Interviewer: The starting design is a 93-residue minibinder against a Streptomyces protein of the haloacid dehalogenase superfamily, subfamily IA, variant 3.

Target: MPFALVSASPRSVVDAVVAGSLAGVDFAFTLSADDTVRTKPHPDPYRTAAERFAADPAACVAVEDSPDGTASADAAGCAVLVVPSLLPVAPGRGRTFARSLEEVDLGVLSDCLRRP

Binder: SDIRVPETVTIRDADGRIYRGDGILTLTEDGTVGRITVILANVDDPDDEDDDILFIMRFKRSPDNPWFIAFIRLLRQGEEIGSFSAMLFPPPN

The predicted pose of the binder on its target:
């Protein structure tokens, strides 16, 4: 199953982390803040990612831990799985919450995509 | 209970600077969920603490599929210089 990194960081930071700590992770592609006109919470990053996959955003799942990232994916029309970190994230339509990554598996991801 | 494992984190930027630090990776018992917080120092000037990078990562690996979820934050002097908070999963076919 392909997946992509969507980051609000500059390209140089994204490349440094991907080549280092995430070496060997098989991303289909990565997006940095330099790849879109506007970054999170604007929908551009997730719209661009869905376009790169040739997919309808409504059929994609974004996994997020932050209010700005969740707002970005939501505004793009993606389903969002929220695993909150430091800041609270408001509930809303199209947002599924997991208390920790321990709760996340392929079934949870699939359930985010299914009809209401 | 959690498993604790020594881990070295290294980042090489586009200008060739290397930041490195040692920390403790905390894993769930099944090894699928992890977290680490590490201070990375510039290897060429490790005493310059103002250049240090705080690296914060949480991740999950699938035991049965190649997907991966990670949340990473990078901070310098308390200011966020990078954030990796999302994976996008397109529809299955």

How does it sit?

Designer: Every structure and outcome here is computed, and none is measured. The binder's sixth strand pairs with target strands around Val6 and Val63. Its fifth strand lays hydrophobic side chains against target Phe3, Leu22, Val63 and Leu101, while its fourth supplies polar contacts.

Interviewer: Round one is F59I, at a fourth-strand phenylalanine that grazes target Leu101. How does the variant bind?

Designer: More tightly than the start, by prediction, so it becomes the best design so far. Ile59 only brushes target Leu22 and Leu101, but binder Arg12 and Asp13 gain hydrogen bonds around target Ser12 and Val13, while some other contacts drop away. The benefit may come from how the binder settles.

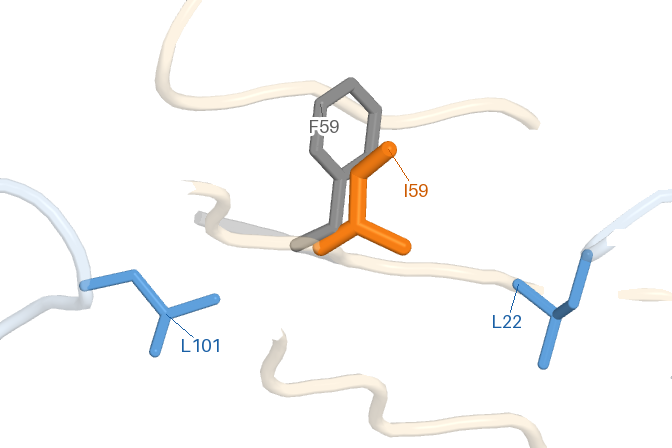
F59I beside target Leu22 and Leu101, with the old side chain gray, the new one orange and target residues blue. Only one of the repeated predictions is pictured each time, with dashes for its possible hydrogen bonds; the discussion ignores those that don't recur across predictions.

Interviewer: Binder Val33 rests against target Leu101 and Glu102. Does V33S hurt or help?

Designer: Neither, in the prediction, and valine stays. Serine hardly reaches those residues, which suggests this packing contributes little.

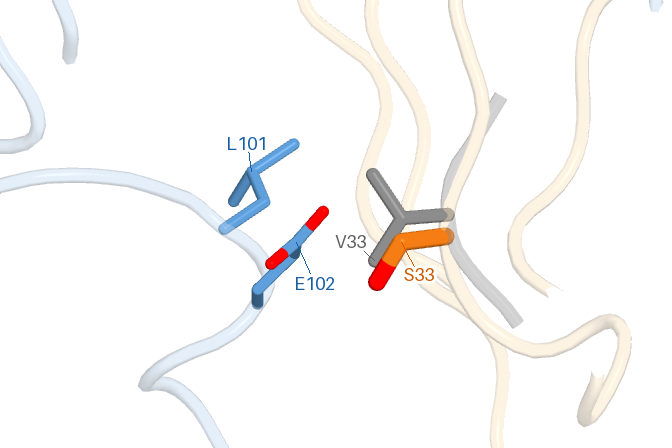
V33S beside target Leu101 and Glu102.

Interviewer: Next come F71D, L74F and M87E together. Phe71 covers target Val63, Glu64, Asp65, Val83 and Leu101; Leu74 skims target Val13; Met87 touches target Leu5 and Phe27 and pairs with Val63. An improvement?

Designer: No, a large predicted step backward, with no reliable bound arrangement. Putting carboxylates against hydrophobic and acidic surfaces is probably costly, but no single mutation can be blamed.

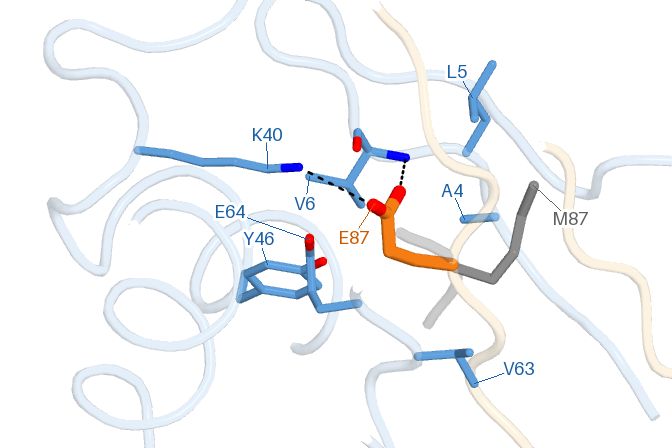
M87E near target Leu5, Val63 and Glu64.

Interviewer: What about K60V, F71D and L88I? Besides Phe71, this changes Lys60, which hydrogen-bonds to the target backbone at Leu101 and Val104, and Leu88, which pairs with target Ala4 and nestles by Tyr46 and Phe53.

Designer: It is predicted to bind far more weakly than the best design so far, and cannot be placed with confidence. The recurring F71D is a suspect, though the others could contribute.

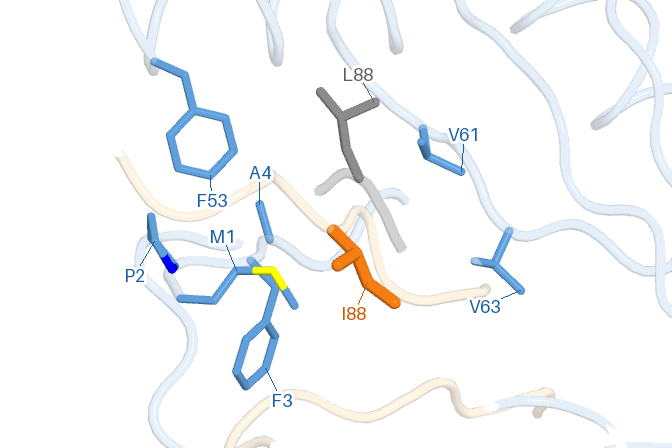
L88I, laid onto the earlier design's pose, near target Phe3, Ala4 and Phe53.

Interviewer: Does K60I alone, replacing that backbone-bonding lysine, hurt or help?

Designer: It hurts predicted binding badly, leaving no trustworthy pose. Isoleucine's side chain cannot donate hydrogen bonds to backbone carbonyls, so the lysine likely serves as an anchor. Valine would have the same shortcoming.

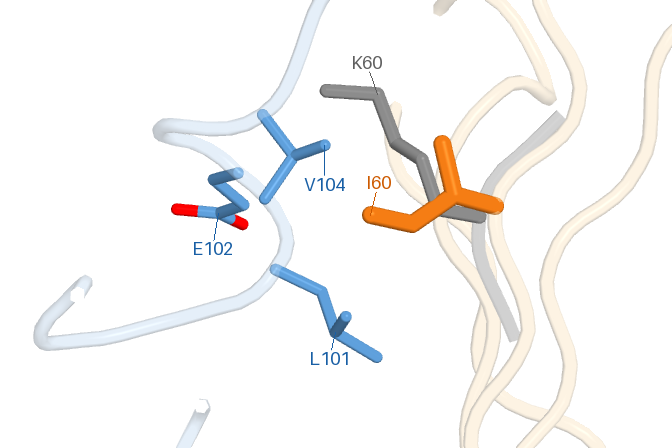
K60I beside target Leu101, Glu102 and Val104.

Interviewer: Binder Pro91, in the tail, lies against target Ala55 and Ala59. Is P91V an improvement?

Designer: No, it's computed to be on par, and proline stays. Valine has the backbone NH that proline lacks, and it bonds to target Ala59's backbone and touches Leu113. Added flexibility may offset those gains.

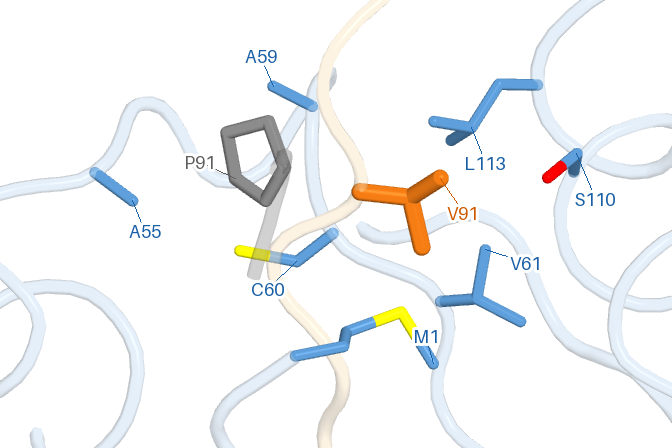
P91V near target Ala55, Ala59 and Leu113.

Interviewer: W67M, I69M and F71H all fall in the fifth strand. Trp67 meets target Met1, Phe3, Asp105 and Leu106, while Ile69 and Phe71 share target Val63 and Leu101. How does this compare?

Designer: Modelled binding is far weaker, and no dependable pose emerges. Together the mutations probably disrupt the strand's hydrophobic fit.

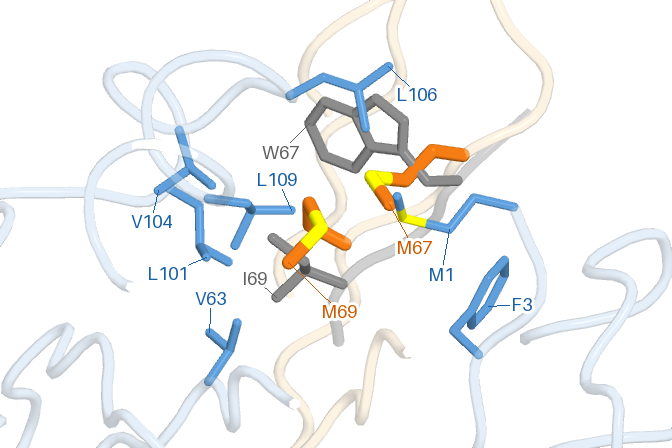
W67M and I69M near target Phe3, Val63, Leu101 and Leu106.

Interviewer: Binder Phe55, in the fourth strand, just reaches target Val17 and Ser21. Does F55L hurt or help?

Designer: It hurts, by prediction. Leucine still grazes Ser21, but the first strand's hydrogen bonds to target Ser12 and Val13 disappear. The ring may help hold that part of the binder in position.

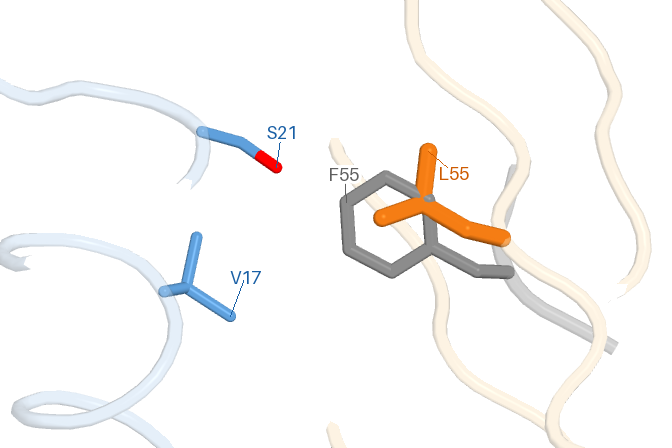
F55L beside target Val17 and Ser21.

Interviewer: In the sixth strand, Ser85 hydrogen-bonds to target Lys40 and Glu64. Is S85D an improvement?

Designer: No, the prediction is level, so serine stays. Aspartate forms a salt bridge with target Lys40 and a hydrogen bond with Ser66, but sits near the negative Glu64 and Asp65. Attraction and repulsion plausibly cancel.

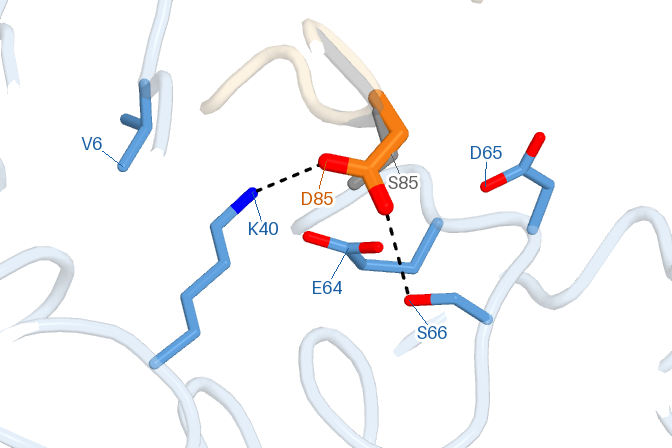
S85D among target Lys40, Glu64, Asp65 and Ser66.

Interviewer: F71L changes the ring lying across target Val63, Glu64, Asp65, Val83 and Leu101. How does it bind?

Designer: Far more tightly, the prediction says, and it is carried forward. Leucine touches the same residues, and binder Arg58 gains hydrogen bonds to the target backbone at Val83 and Pro84. A smaller hydrophobic side chain may let the binder seat better.

In this model the sixth strand also sits shifted by one residue: binder Ala86 now pairs with target Val63, and binder Met87 faces the target pocket lined by Tyr46 and Phe53.

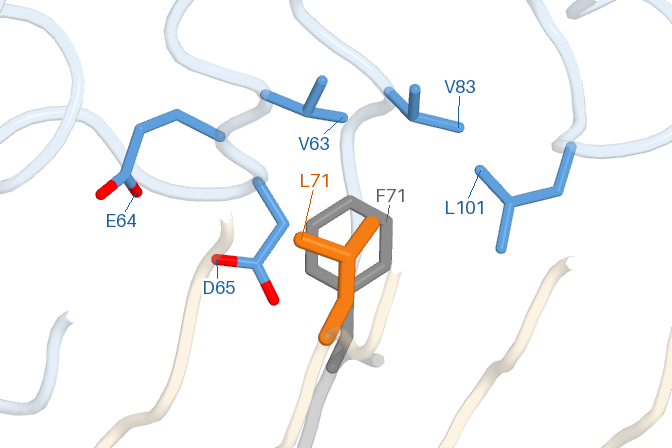
F71L among target Val63, Glu64, Asp65, Val83 and Leu101.

Interviewer: Does A86L, at that alanine paired with target Val63, hurt or help?

Designer: It hurts computed binding. Leucine keeps the pairing and reaches target Phe3, but binder Leu71 loses target Leu101 and binder Met87 loses target Cys78. The extra bulk seems to displace its neighbours.

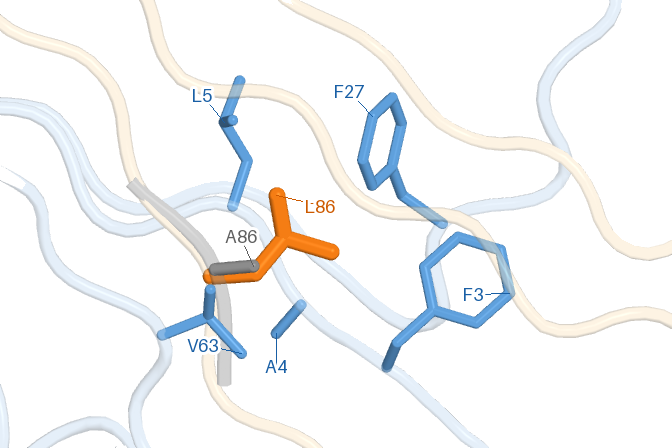
A86L near target Phe3, Leu5 and Val63.

Interviewer: Binder Arg58 has those backbone bonds and a salt bridge to target Asp65. Is R58A an improvement?

Designer: No, it's predicted to be on par, and arginine stays. Alanine gives up those bonds and merely skims target Leu101. Perhaps they barely repay the cost of taking arginine out of water.

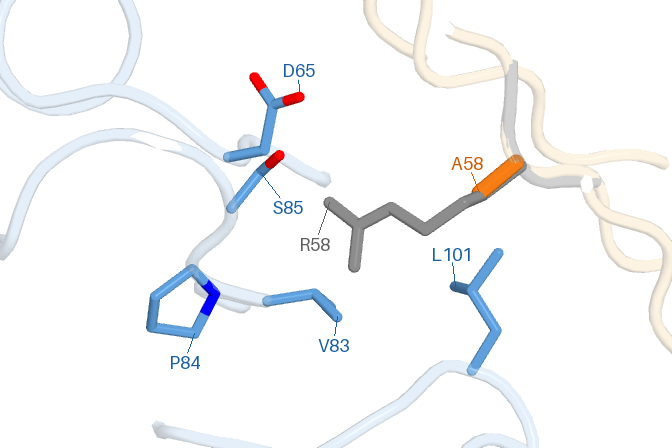
R58A near target Asp65, Val83, Pro84 and Leu101.

Interviewer: Now R12I, M87F and F89L. Arg12 bonds through its backbone to target Ser12 and Val13, Met87 occupies the pocket, and Phe89 lies on target Pro2, Phe53, Ala55 and Ala59. How does the variant compare?

Designer: It is expected to bind more tightly, and all three are kept. Ile12 retains its bonds and adds target Ala16. Phe87 extends its pocket contacts to target Ala50, Val61 and Ala62, while Leu89 keeps the same partners. Fuller hydrophobic packing is a likely reason, though the credit can't be divided.

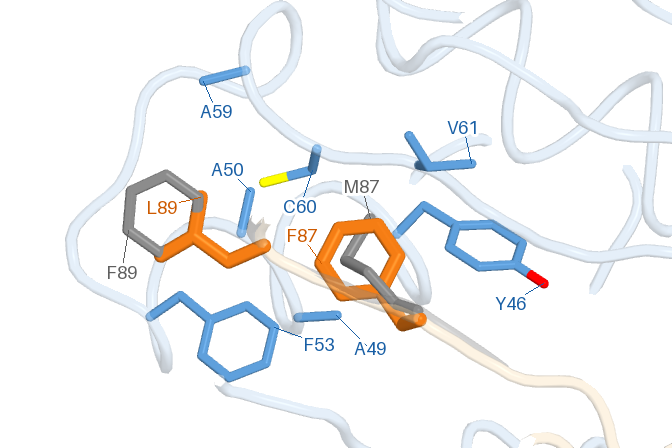
M87F and F89L near target Tyr46, Ala50, Phe53 and Ala59.

Interviewer: Binder Ser85 now pairs with target Val6 and hydrogen-bonds to Lys40, Tyr46 and Glu64. Does S85L hurt or help?

Designer: It hurts greatly in the prediction. Leucine keeps the backbone pairing but loses the side-chain bonds and presses against target Glu64 and Asp65. Since aspartate is tolerated in an earlier design, this site apparently needs a polar partner.

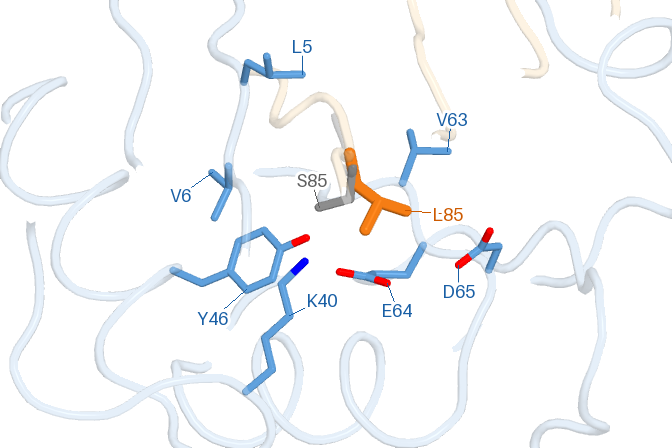
S85L among target Val6, Lys40, Tyr46, Glu64 and Asp65.

Interviewer: Glu7, in the binder's first strand, scarcely meets target Ser21. Is E7M an improvement?

Designer: No, modelled binding is about the same, and it isn't kept. Methionine makes equally faint contact, so the position looks peripheral.

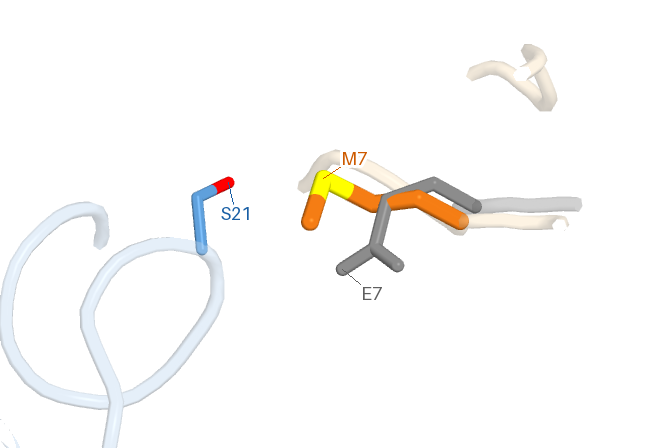
E7M beside target Ser21.

Interviewer: Take V33I, L71Y and L89W together. Val33 touches target Leu101 and Glu102; Leu71 covers target Val63, Glu64, Val83 and Leu101; Leu89 sits by target Pro2 and Phe53. How does this bind?

Designer: More weakly than the best design so far, as computed. Ile33 keeps its partners and Trp89 adds target Cys60, but Tyr71 trades target Val63 and Glu64 for Asp65, and binder Arg58 loses its salt bridge. Tyrosine may be too bulky there, although this round doesn't isolate it.

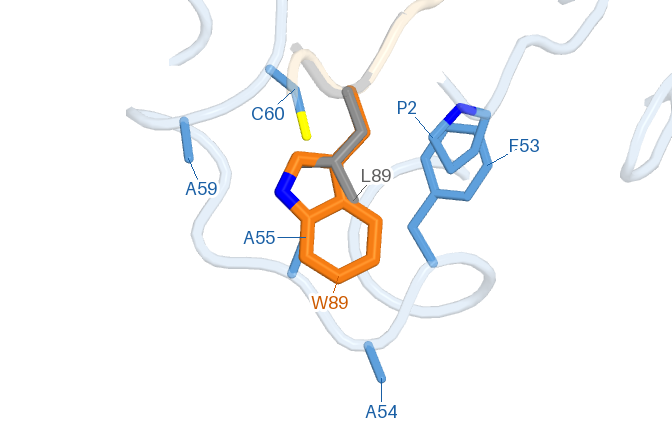
L89W near target Pro2, Phe53, Ala59 and Cys60.

Interviewer: Binder Phe87 fills the pocket between target Tyr46, Phe53, Cys60 and Cys78. Does F87I hurt or help?

Designer: Neither, by prediction, so phenylalanine stays. Isoleucine keeps the backbone pairing, loses target Ala50, Val61, Ala62 and Cys78, and gains packing against Ala4 and Val6. The pocket seems to accept different hydrophobic shapes.

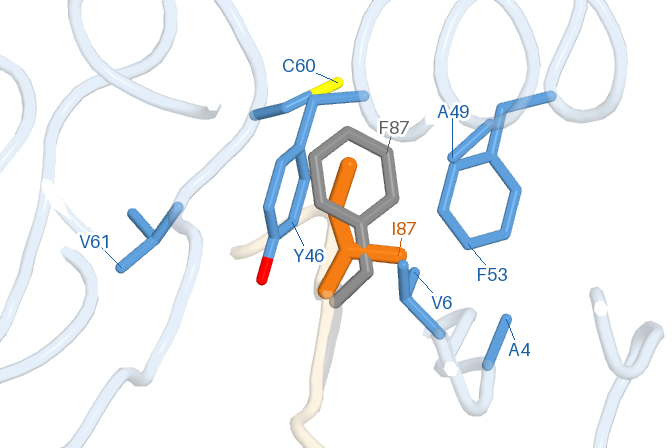
F87I among target Ala4, Val6, Tyr46, Phe53 and Cys60.

Interviewer: Arg73, in the fifth strand, forms a salt bridge with target Asp65, bonds to Ser66 and leans on Leu86. Is R73K an improvement?

Designer: No, it's on par in the prediction, and arginine stays. Lysine retains only the salt bridge, suggesting the other contacts are dispensable.

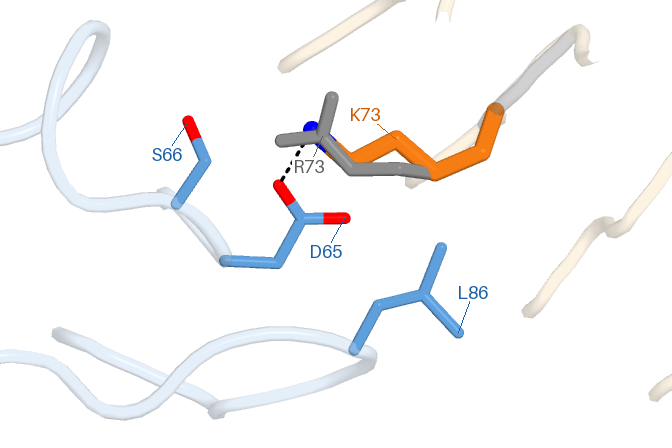
R73K beside target Asp65, Ser66 and Leu86.

Interviewer: Which design ranks highest overall?

Designer: The one carrying R12I, F59I, F71L, M87F and F89L. It is predicted to bind far better than the start, with a confidently modelled interface.

Its sequence: SDIRVPETVTIIDADGRIYRGDGILTLTEDGTVGRITVILANVDDPDDEDDDILFIMRIKRSPDNPWFIALIRLLRQGEEIGSFSAFLLPPPN

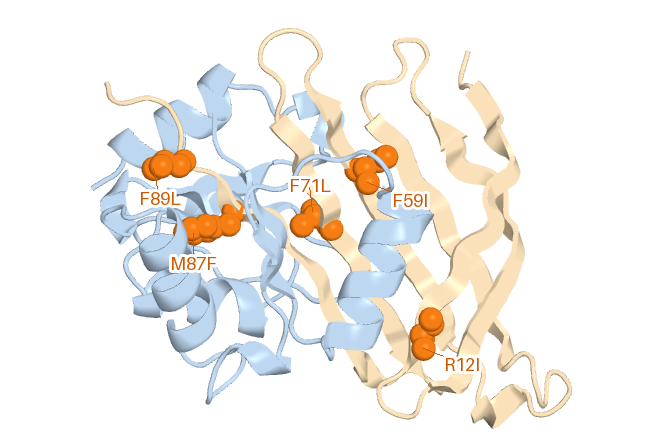
The final complex, with the target pale blue, the binder pale orange and side chains that differ from the start as orange spheres.

Interviewer: What does this target want from a binder?

Designer: The predictions favor a strand that pairs with the target backbone at Ala4, Val6, Val61 and Val63. On it, binder position 85 should be small and polar, facing target Lys40 and Glu64, and 86 should stay small. Position 87 takes a hydrophobic side chain, phenylalanine or isoleucine, for the pocket at target Tyr46 and Phe53.

On neighbouring strands, they favor leucine at 71 against target Val63, Val83 and Leu101, hydrophobic support from binder Trp67 and Ile69, and lysine at 60 to hold the target backbone. Binder Phe55 and Ile59 are preferred despite little direct contact, while positions 7, 33, 58, 73 and 91 tolerate the substitutions tried.

They argue against aliphatic replacements at 60 or 85 and against bulk at 86. Less certainly, since those mutations come only in combinations, they also discourage charge at 71 or 87 and polar rings at 71.